Side-chain replacements in a nanobody against a hookworm MSP domain protein

The target is an MSP domain-containing protein from Ancylostoma ceylanicum: MRIPIREDTIIAKKLPISNPYSIPRTFRISSSRPEIVEVGEEVLNINGLGSTTTTLYFNNVVRSPVRFEVLIFVFNAESGQQEETIMLNVTFTEE

The starting nanobody, numbered sequentially along its chain, is: QVQLQESGGGLVQPGGSLRLSCAASGTSSSLYVMGWYRQAPGKERELVASIFKRDRTKYAESVEGRFTISRDNVKNTLYLQMNSLKPEDTAMYYCRDYKYDSWGQGTQVTVSS

Predicted starting complex, target first:
């Protein structure tokens, strides 16, 4: 995911999260690098086979063009099982 | 959508202090990441301070040690405590929410003897 941001700002993007189960489920969302990509809504209650969004906040921590690999983990809140891992290849560019 | 309303600006002498407030309304969702910006005459709007989840903060180099960003999640209000004010801090100050990409109308801070 390429994010063109100014050196001195933060960008918010929505990330869709789907419930693959036929009954309502609660998921926990976390980031491997919260200082670079921070998850807003960390707990999502999603109807069966439904979807919702969480907000990702992209923060340029180094004020220069850089790339980061950031993992977004989706956990089943009840079991603690990892349901999904989303890899973000985050590139900050000055424009 | 969210509405942001700044207050607390004014005229102060160098070395003085002001506390800016930004009241957020129109949403029941938490505003996790917010910031203060300023714009001086003839200059571009610049980031002054940001606040993140767990009250992590980030400051522009020119204000670090003098300004403190904070918030009250119960009142849904963002603050900027400005101490040891200098003439170069004179600007219109704006609060910003990144989730909805919303800005307040601004509050003027003037530092002059």
């Amino acid at each position: 995911m390429r994010i063109p941001i100014r050196e001195d700002t933060i960008i918010a993007k929505k990330l869709p999260i789907s419930n693959p189960y036929s009954i309502p489920r609660t998921f926990r969302i976390s980031s491997s690098r919260p200082e670079i990509v921070e998850v807003g809504e960390e707990v999502l209650n999603i109807n069966g086979l439904g979807s919702t969004t969480t907000t990702l906040y992209f923060n340029n921590v180094v004020r220069s063009p850089v790339r980061f690999e950031v993992l977004i983990f989706v956990f089943n809140a009840e079991s603690g099982q990892q349901e999904e891992t989303i890899m973000l290849n985050v590139t900050f560019t000055e424009e | 959508q969210v509405q942001l309303q700044e207050s607390g600006g004014g005229l102060v002498q160098p070395g003085g202090s002001l506390r800016l407030s930004c009241a957020a309304s129109g949403t029941s969702s938490s505003l996790y990441v917010m910031g203060w910006y300023r714009q001086a005459p003839g200059k571009e709007r610049e980031l002054v301070a940001s606040i993140f989840k767990r009250d992590r903060t980030k400051y522009a180099e020119s204000v670090e040690g003098r300004f403190t960003i904070s918030r009250d999640n119960v009142k849904n209000t963002l603050y900027l405590q400005m101490n040891s004010l200098k003439p170069e801090d004179t600007a219109m100050y704006y609060c910003r929410d990144y989730k909805y990409d919303s800005w307040g109308q601004g509050t003027q801070v003037t530092v002059s003897s």

All structures and outcomes here come from computation, and no affinity has been measured.

The first variant changes the binder's methionine 34 to valine in CDR1 and lysine 99 to glutamate in CDR3. Met34 has no stable target contact, while Lys99 forms a salt bridge with the target's Glu41 and rests against its Tyr57. The variant is far less likely to bind, by the model, and the starting design stays. No reliable pose emerges. Placing an acid opposite Glu41 plausibly turns attraction into repulsion, although Val34 may also contribute.

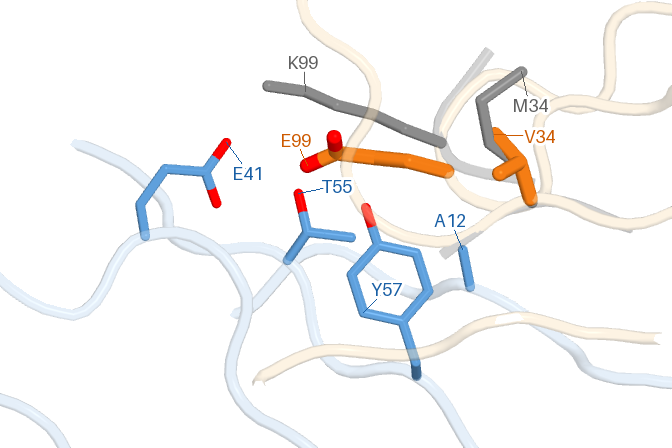
Lysine 99 to glutamate and methionine 34 to valine, overlaid on the earlier pose near target Glu41 and Tyr57, with old side chains gray, new ones orange and target residues blue. Only one of the repeated predictions is pictured each time, with dashes for its possible hydrogen bonds; a bond that most other predictions lack is treated as absent in the text.

Next, the starting design has tyrosine 32 changed to asparagine and lysine 99 to threonine. Tyr32, in CDR1, lies against the target's Gly40, Glu41 and Tyr57, near the Lys99 salt bridge. This pair ranks far lower and is dropped. The model cannot place the binder with confidence, perhaps because both shorter side chains withdraw from the same patch.

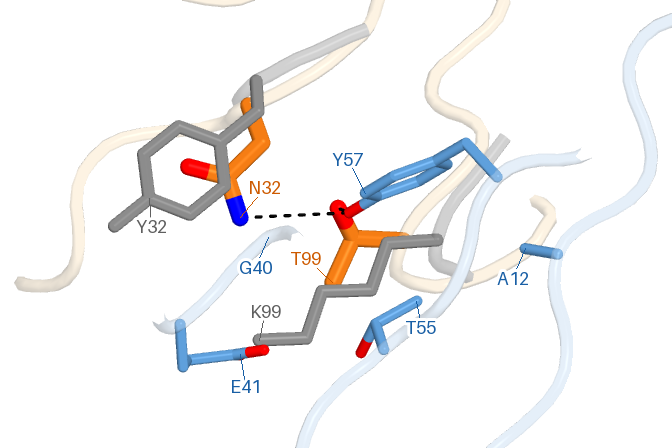
Tyrosine 32 to asparagine and lysine 99 to threonine, with target Gly40, Glu41 and Tyr57.

Another variant changes serine 30 to arginine and tyrosine 32 to glutamine, both in CDR1. Ser30 makes no lasting contact, whereas Tyr32 covers the patch just described. The pair is predicted to improve binding, and this becomes the best design so far. Gln32 still touches the target's Gly40 and Tyr57, and its amide adds a hydrogen bond to Tyr57. The binder's Lys53 also gains a backbone hydrogen bond to target Glu38 and contact with Gly40. Since Arg30 stays unengaged, glutamine is the likelier cause, though it is not tested alone.

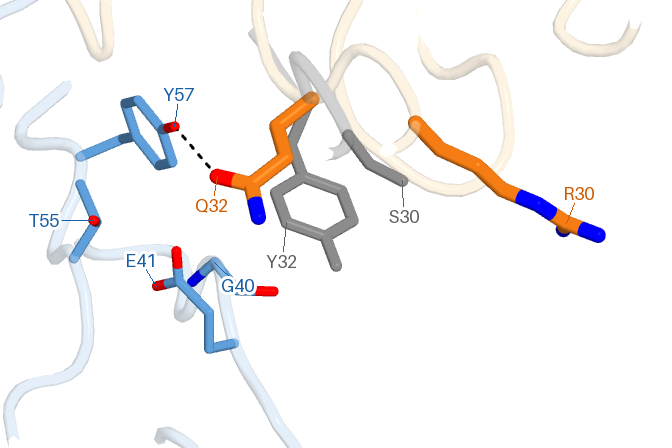
Tyrosine 32 to glutamine and serine 30 to arginine, with target Gly40, Glu41 and Tyr57.

In CDR2 of this design, phenylalanine 52 goes to methionine and lysine 53 to arginine. Phe52 touches the target's Ile10, Glu38 and Asn59. Lys53 contacts Glu38, hydrogen bonds to the backbone of Val39 and Gly40, and forms a salt bridge with Glu42. The variant ranks lower and is set aside. Met52 misses Asn59, Arg53 keeps the salt bridge but loses the Val39 bond, and the binder's Tyr98 leaves target Tyr57. The bulkier arginine may fit less well despite its matching charge.

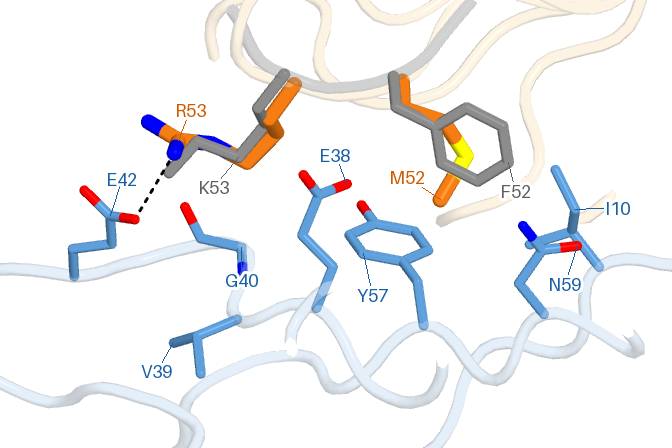
Lysine 53 to arginine and phenylalanine 52 to methionine, with target Ile10, Glu38, Val39, Glu42 and Asn59.

Glutamine 32 to isoleucine is then paired with tyrosine 98 to phenylalanine. Gln32 holds its hydrogen bond to the target's Tyr57, and Tyr98, in CDR3, lies on Ile10 and Tyr57. Binding is predicted to be greatly impaired, so neither is kept. Phe98 preserves both contacts, but Ile32 retains only Gly40. That points toward the loss of the polar link to Tyr57, without clearing Phe98.

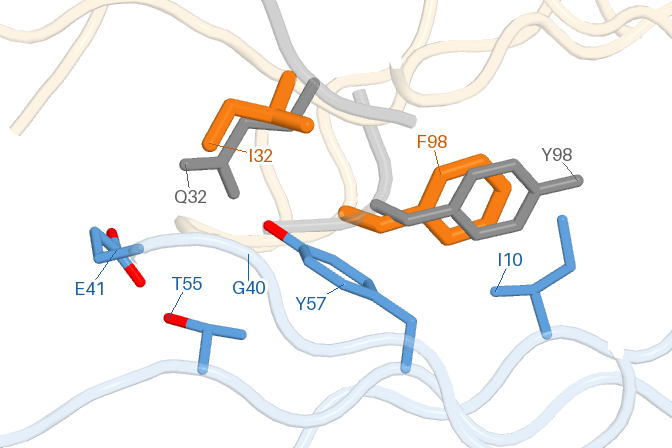
Glutamine 32 to isoleucine and tyrosine 98 to phenylalanine, with target Ile10, Gly40 and Tyr57.

The next variant changes serine 28 to glycine and lysine 53 to serine. Ser28, in CDR1, has no steady partner, while Lys53 reaches from the target's Glu38 to Glu42. By the model, this variant is less likely to bind, and it is discarded. Gly28 remains unengaged. Ser53 hydrogen bonds to Glu38 but gives up Val39, Gly40 and Glu42, apparently with too little in return.

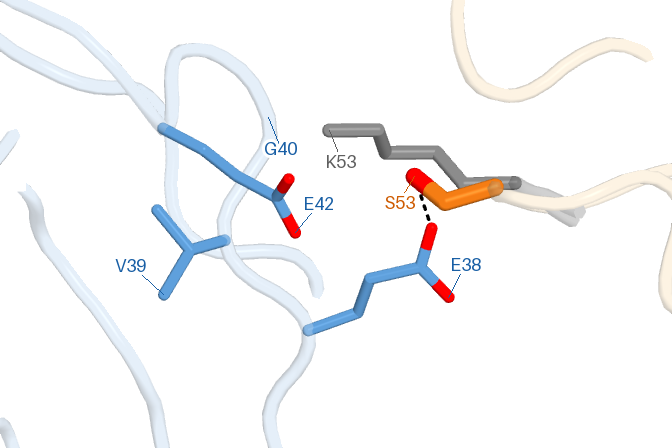
Lysine 53 to serine, with target Glu38, Val39, Gly40 and Glu42.

Three CDR2 replacements come together: phenylalanine 52 to methionine, lysine 53 to valine and arginine 56 to isoleucine. Phe52 and Lys53 have the contacts given above, and Arg56 only grazes the target's Pro34, Glu35, Glu38 and Asn59. The combination ranks higher and becomes the best design so far. Met52 keeps all three of phenylalanine's partners, Val53 retains the backbone bond to Glu38 while fitting against Glu38 and Tyr57, and Ile56 makes no stable contact. The binder's Arg54 trades a salt bridge with target Glu42 for contact with Pro34 and Glu38, including a backbone hydrogen bond to the latter. Compact valine may let the loop settle closer, but the credit belongs to the set.

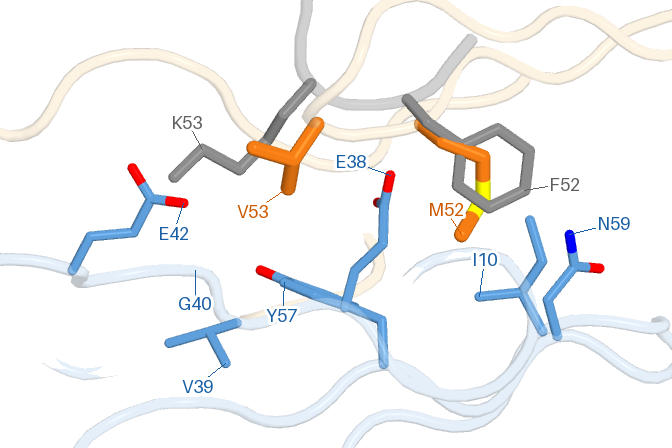
Lysine 53 to valine and phenylalanine 52 to methionine, with target Ile10, Glu38, Tyr57 and Asn59.

On that background, serine 50 goes to asparagine in CDR2 and tyrosine 98 to tryptophan. Ser50 just brushes the target's Ile10, which is now Tyr98's only partner. The result is more likely to bind, by the model, and takes over as the best design so far. Asn50 rests on Ile10, while Trp98 spans Ile10 and Tyr57 and hydrogen bonds to the Ile10 backbone. The binder's Lys58 loses a hydrogen bond to target Asn59. Fuller coverage of Ile10 probably outweighs this, with the indole offering both a broad face and a hydrogen bond donor.

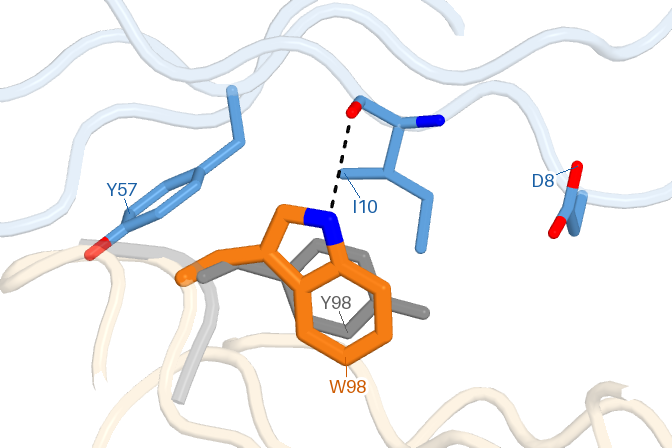
Tyrosine 98 to tryptophan, with target Asp8, Ile10 and Tyr57.

From there, glutamine 32 goes to proline and arginine 54 to asparagine. Gln32 now hydrogen bonds to both the target's Tyr57 and its Gly40 backbone, and Arg54 lies against Pro34 and Glu38. The variant ranks much lower and is not kept. Pro32 touches the same residues but makes neither bond. Asn54 hydrogen bonds to Glu38 but loses Pro34 and the backbone bond. Either set of losses could explain the fall.

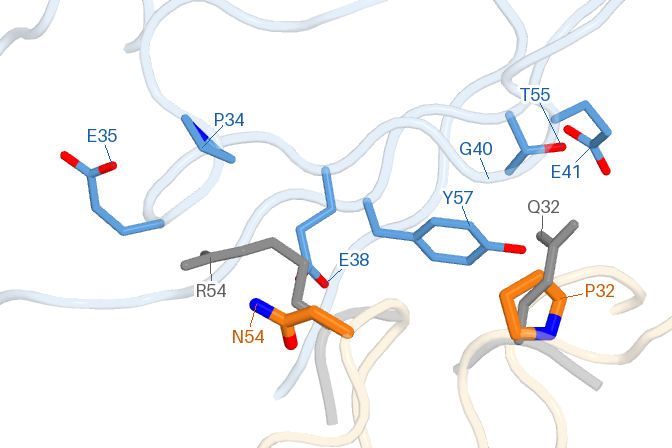
Glutamine 32 to proline and arginine 54 to asparagine, with target Pro34, Glu38, Gly40 and Tyr57.

Arginine 30 to tyrosine is combined with methionine 52 to arginine. Arg30 has no regular contact, and Met52 touches the target's Ile10, Glu38 and Asn59. These replacements are predicted to impair binding and are dropped. Tyr30 only skims Gly40. Arg52 forms a salt bridge with Glu38, and the binder's Arg54 gains one with Glu42, but positions 50 and 52 both leave Ile10. New charge pairs seem a poor exchange for that nonpolar contact.

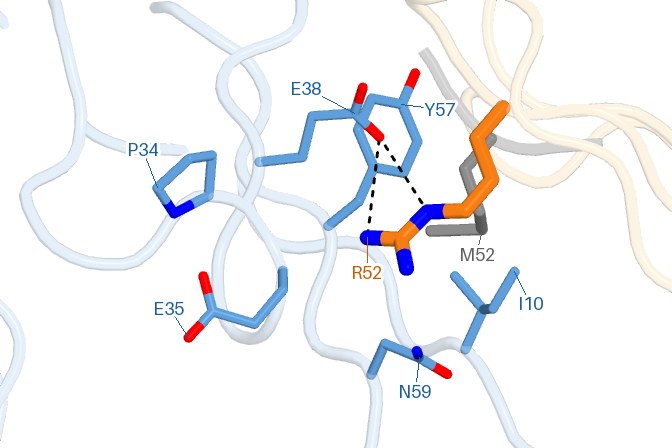
Methionine 52 to arginine, with target Ile10, Glu38 and Asn59.

Another CDR2 variant changes asparagine 50 to isoleucine and valine 53 to leucine. Asn50 sits on the target's Ile10, and Val53 against Glu38 and Tyr57. The model makes binding far less likely, and both are rejected. No dependable pose remains to explain why. Leucine may crowd the space valine fills, or branched isoleucine may fit poorly at 50.

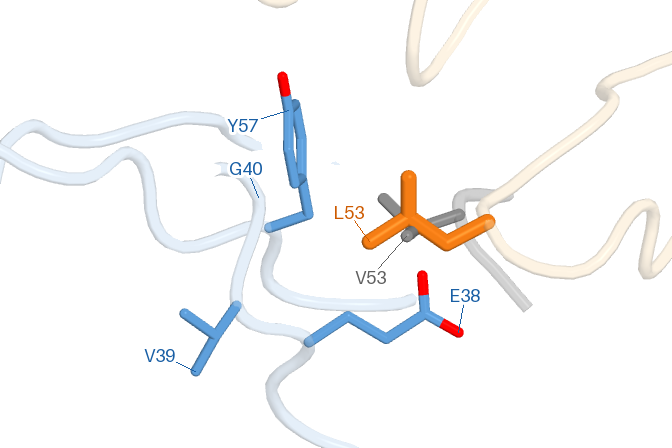
Valine 53 to leucine, with target Glu38, Gly40 and Tyr57.

Next, asparagine 50 goes to aspartate and arginine 54 to proline. Asn50 contacts the target's Ile10, while Arg54 contacts Pro34 and bonds through its backbone to Glu38. This variant ranks far lower and is abandoned. Its placement is uncertain, so the reasons are conjectural: aspartate puts a charge beside a nonpolar residue, and proline removes a backbone NH and constrains the loop.

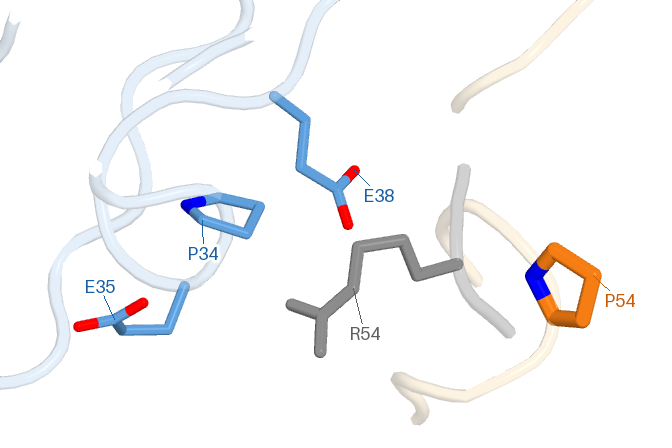
Arginine 54 to proline, overlaid on the earlier pose, with target Pro34, Glu35 and Glu38.

Glutamine 32 to histidine comes with methionine 52 to tyrosine. Gln32 bonds to the target's Gly40 and Tyr57, and Met52 spans Ile10, Glu38 and Asn59. A large impairment of binding is predicted, leaving the best design so far unchanged. His32 keeps both hydrogen bonds and adds contact with Glu41. Tyr52, however, touches only Ile10, and the binder's Trp98 loses Tyr57 and its bond to the Ile10 backbone. Phenylalanine fitted at 52 earlier, so tyrosine's hydroxyl or the changed surroundings may be responsible.

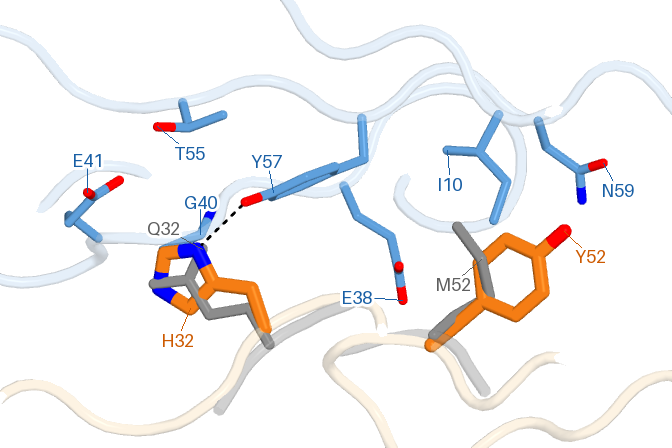
Glutamine 32 to histidine and methionine 52 to tyrosine, with target Ile10, Glu38, Gly40, Tyr57 and Asn59.

A further variant changes arginine 30 to tyrosine and valine 53 to phenylalanine. Arg30 is unengaged, while Val53 touches the target's Tyr57 and Glu38, with a backbone bond to the latter. It ranks much lower and is set aside. Tyr30 finds no partner, and Phe53 adds Gly40 but loses the backbone bond. The binder's Arg54 gains a salt bridge with Glu38, yet Leu47, Met52 and Arg54 lose target Asp8, Glu38 and Pro34, respectively. The large ring probably displaces the loop.

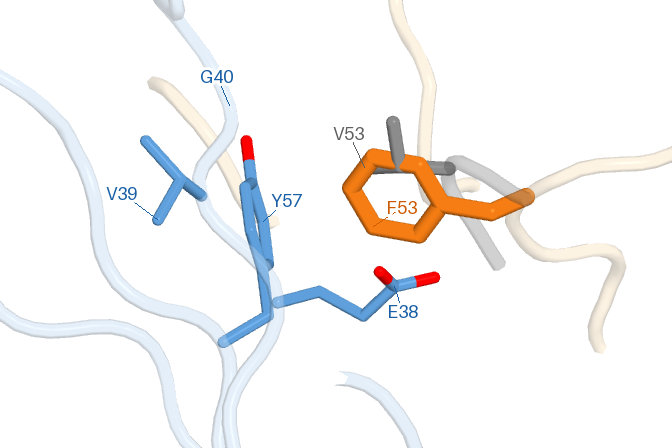
Valine 53 to phenylalanine, with target Glu38, Gly40 and Tyr57.

The following variant changes arginine 54 to leucine, tryptophan 98 to tyrosine and lysine 99 to tryptophan. Arg54 meets the target's Pro34 and Glu38, Trp98 covers Ile10 and Tyr57, and Lys99 pairs with Glu41. It is much less likely to bind, by the model, and is discarded. No trustworthy pose is found. Tyrosine served at 98 in earlier designs, so the other two replacements, each removing a positive charge near target acids, are stronger suspects.

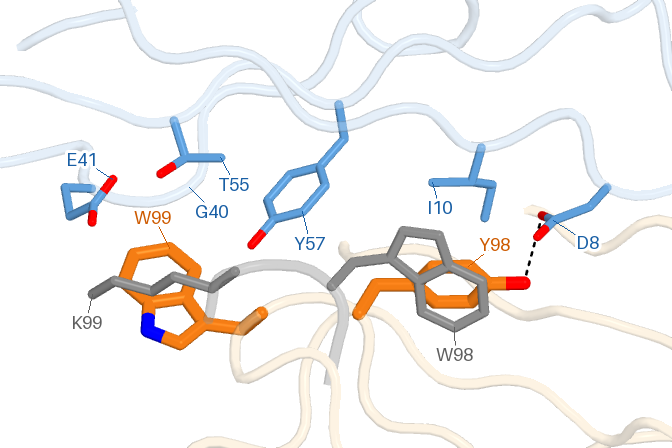
Lysine 99 to tryptophan and tryptophan 98 to tyrosine, with target Ile10, Glu41 and Tyr57.

Next come arginine 30 to threonine, valine 33 to isoleucine and arginine 54 to tyrosine. Arg30 has no steady contact, Val33 in CDR1 touches the target's Ile10 and Tyr57, and Arg54 lies on Pro34 and Glu38. Together they are predicted to impair binding severely, and none is kept. The model settles on no clear pose. An extra carbon at 33 could crowd the interface, but the loss of Arg54 is also a plausible cause.

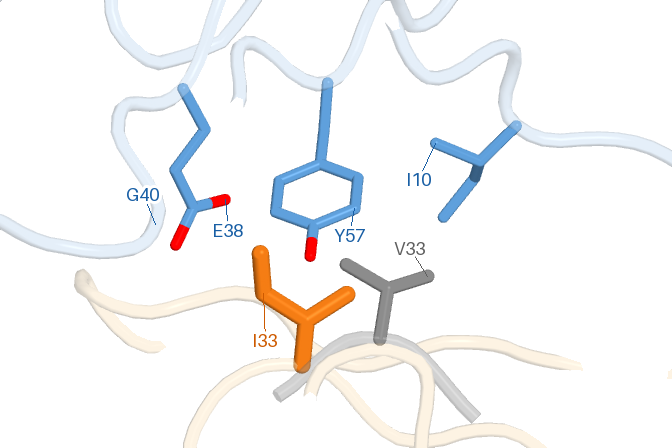
Valine 33 to isoleucine, with target Ile10, Glu38 and Tyr57.

Valine 53 to phenylalanine is also paired with lysine 99 to tyrosine. Val53 lies against the target's Glu38 and Tyr57, and Lys99 forms the salt bridge with Glu41. The pair ranks far lower and is dropped. There is no reliable pose to inspect, but possible crowding at 53 and a lost charge pair at 99 both fit the earlier variants.

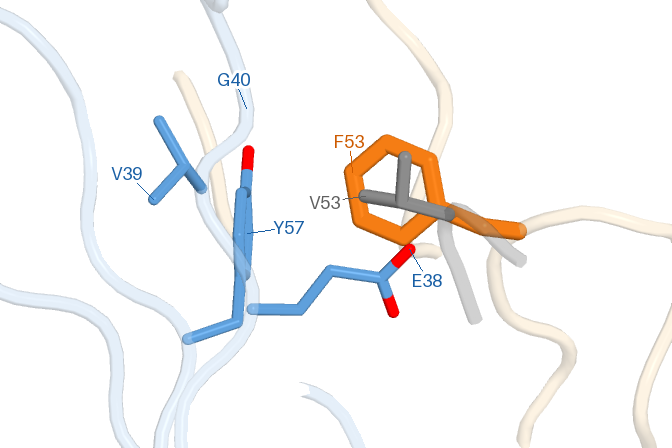
Valine 53 to phenylalanine, with target Glu38, Val39, Gly40 and Tyr57.

The best design overall is the one that introduced Asn50 and Trp98, and it also carries Arg30, Gln32, Met52, Val53 and Ile56. It ranks far higher than the start, with a confidently predicted interface. Its sequence is: QVQLQESGGGLVQPGGSLRLSCAASGTSSRLQVMGWYRQAPGKERELVANIMVRDITKYAESVEGRFTISRDNVKNTLYLQMNSLKPEDTAMYYCRDWKYDSWGQGTQVTVSS

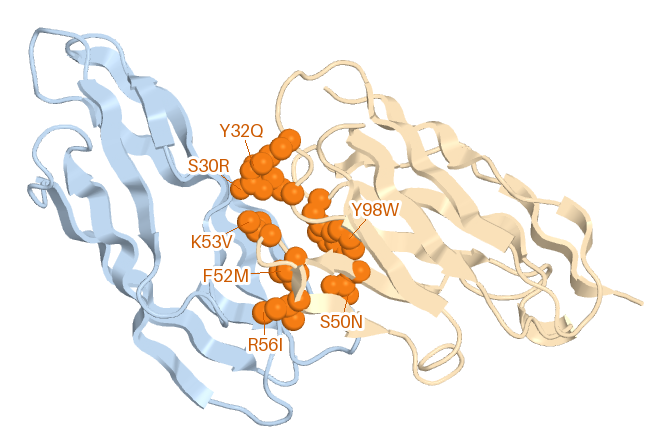
The whole final complex, with the target pale blue, the binder pale orange and side chains that differ from the start as orange spheres.

For this target, the predictions favor close coverage of Ile10 and Tyr57, supported by hydrogen bonds. The binder supplies this with a small nonpolar Val33, a neutral Asn50, a flexible Met52 and a broad Trp98, along with Gln32, which bonds to target Tyr57 and the Gly40 backbone. At the target's Glu38, they favor a compact Val53 and a long Arg54, each making a backbone hydrogen bond. They also favor a positive Lys99 opposite target Glu41. At the edge, binder Leu47 touches target Asp8, and Lys58 bonds to the Glu7 backbone, although it sits near the like-charged Arg63.

The predictions argue against removing the charge at 99 or 54, enlarging Val53, losing the hydrogen bonds at 32, or trading contact with target Ile10 for extra salt bridges. Every variant changes more than one residue, so these preferences are inferred from combinations.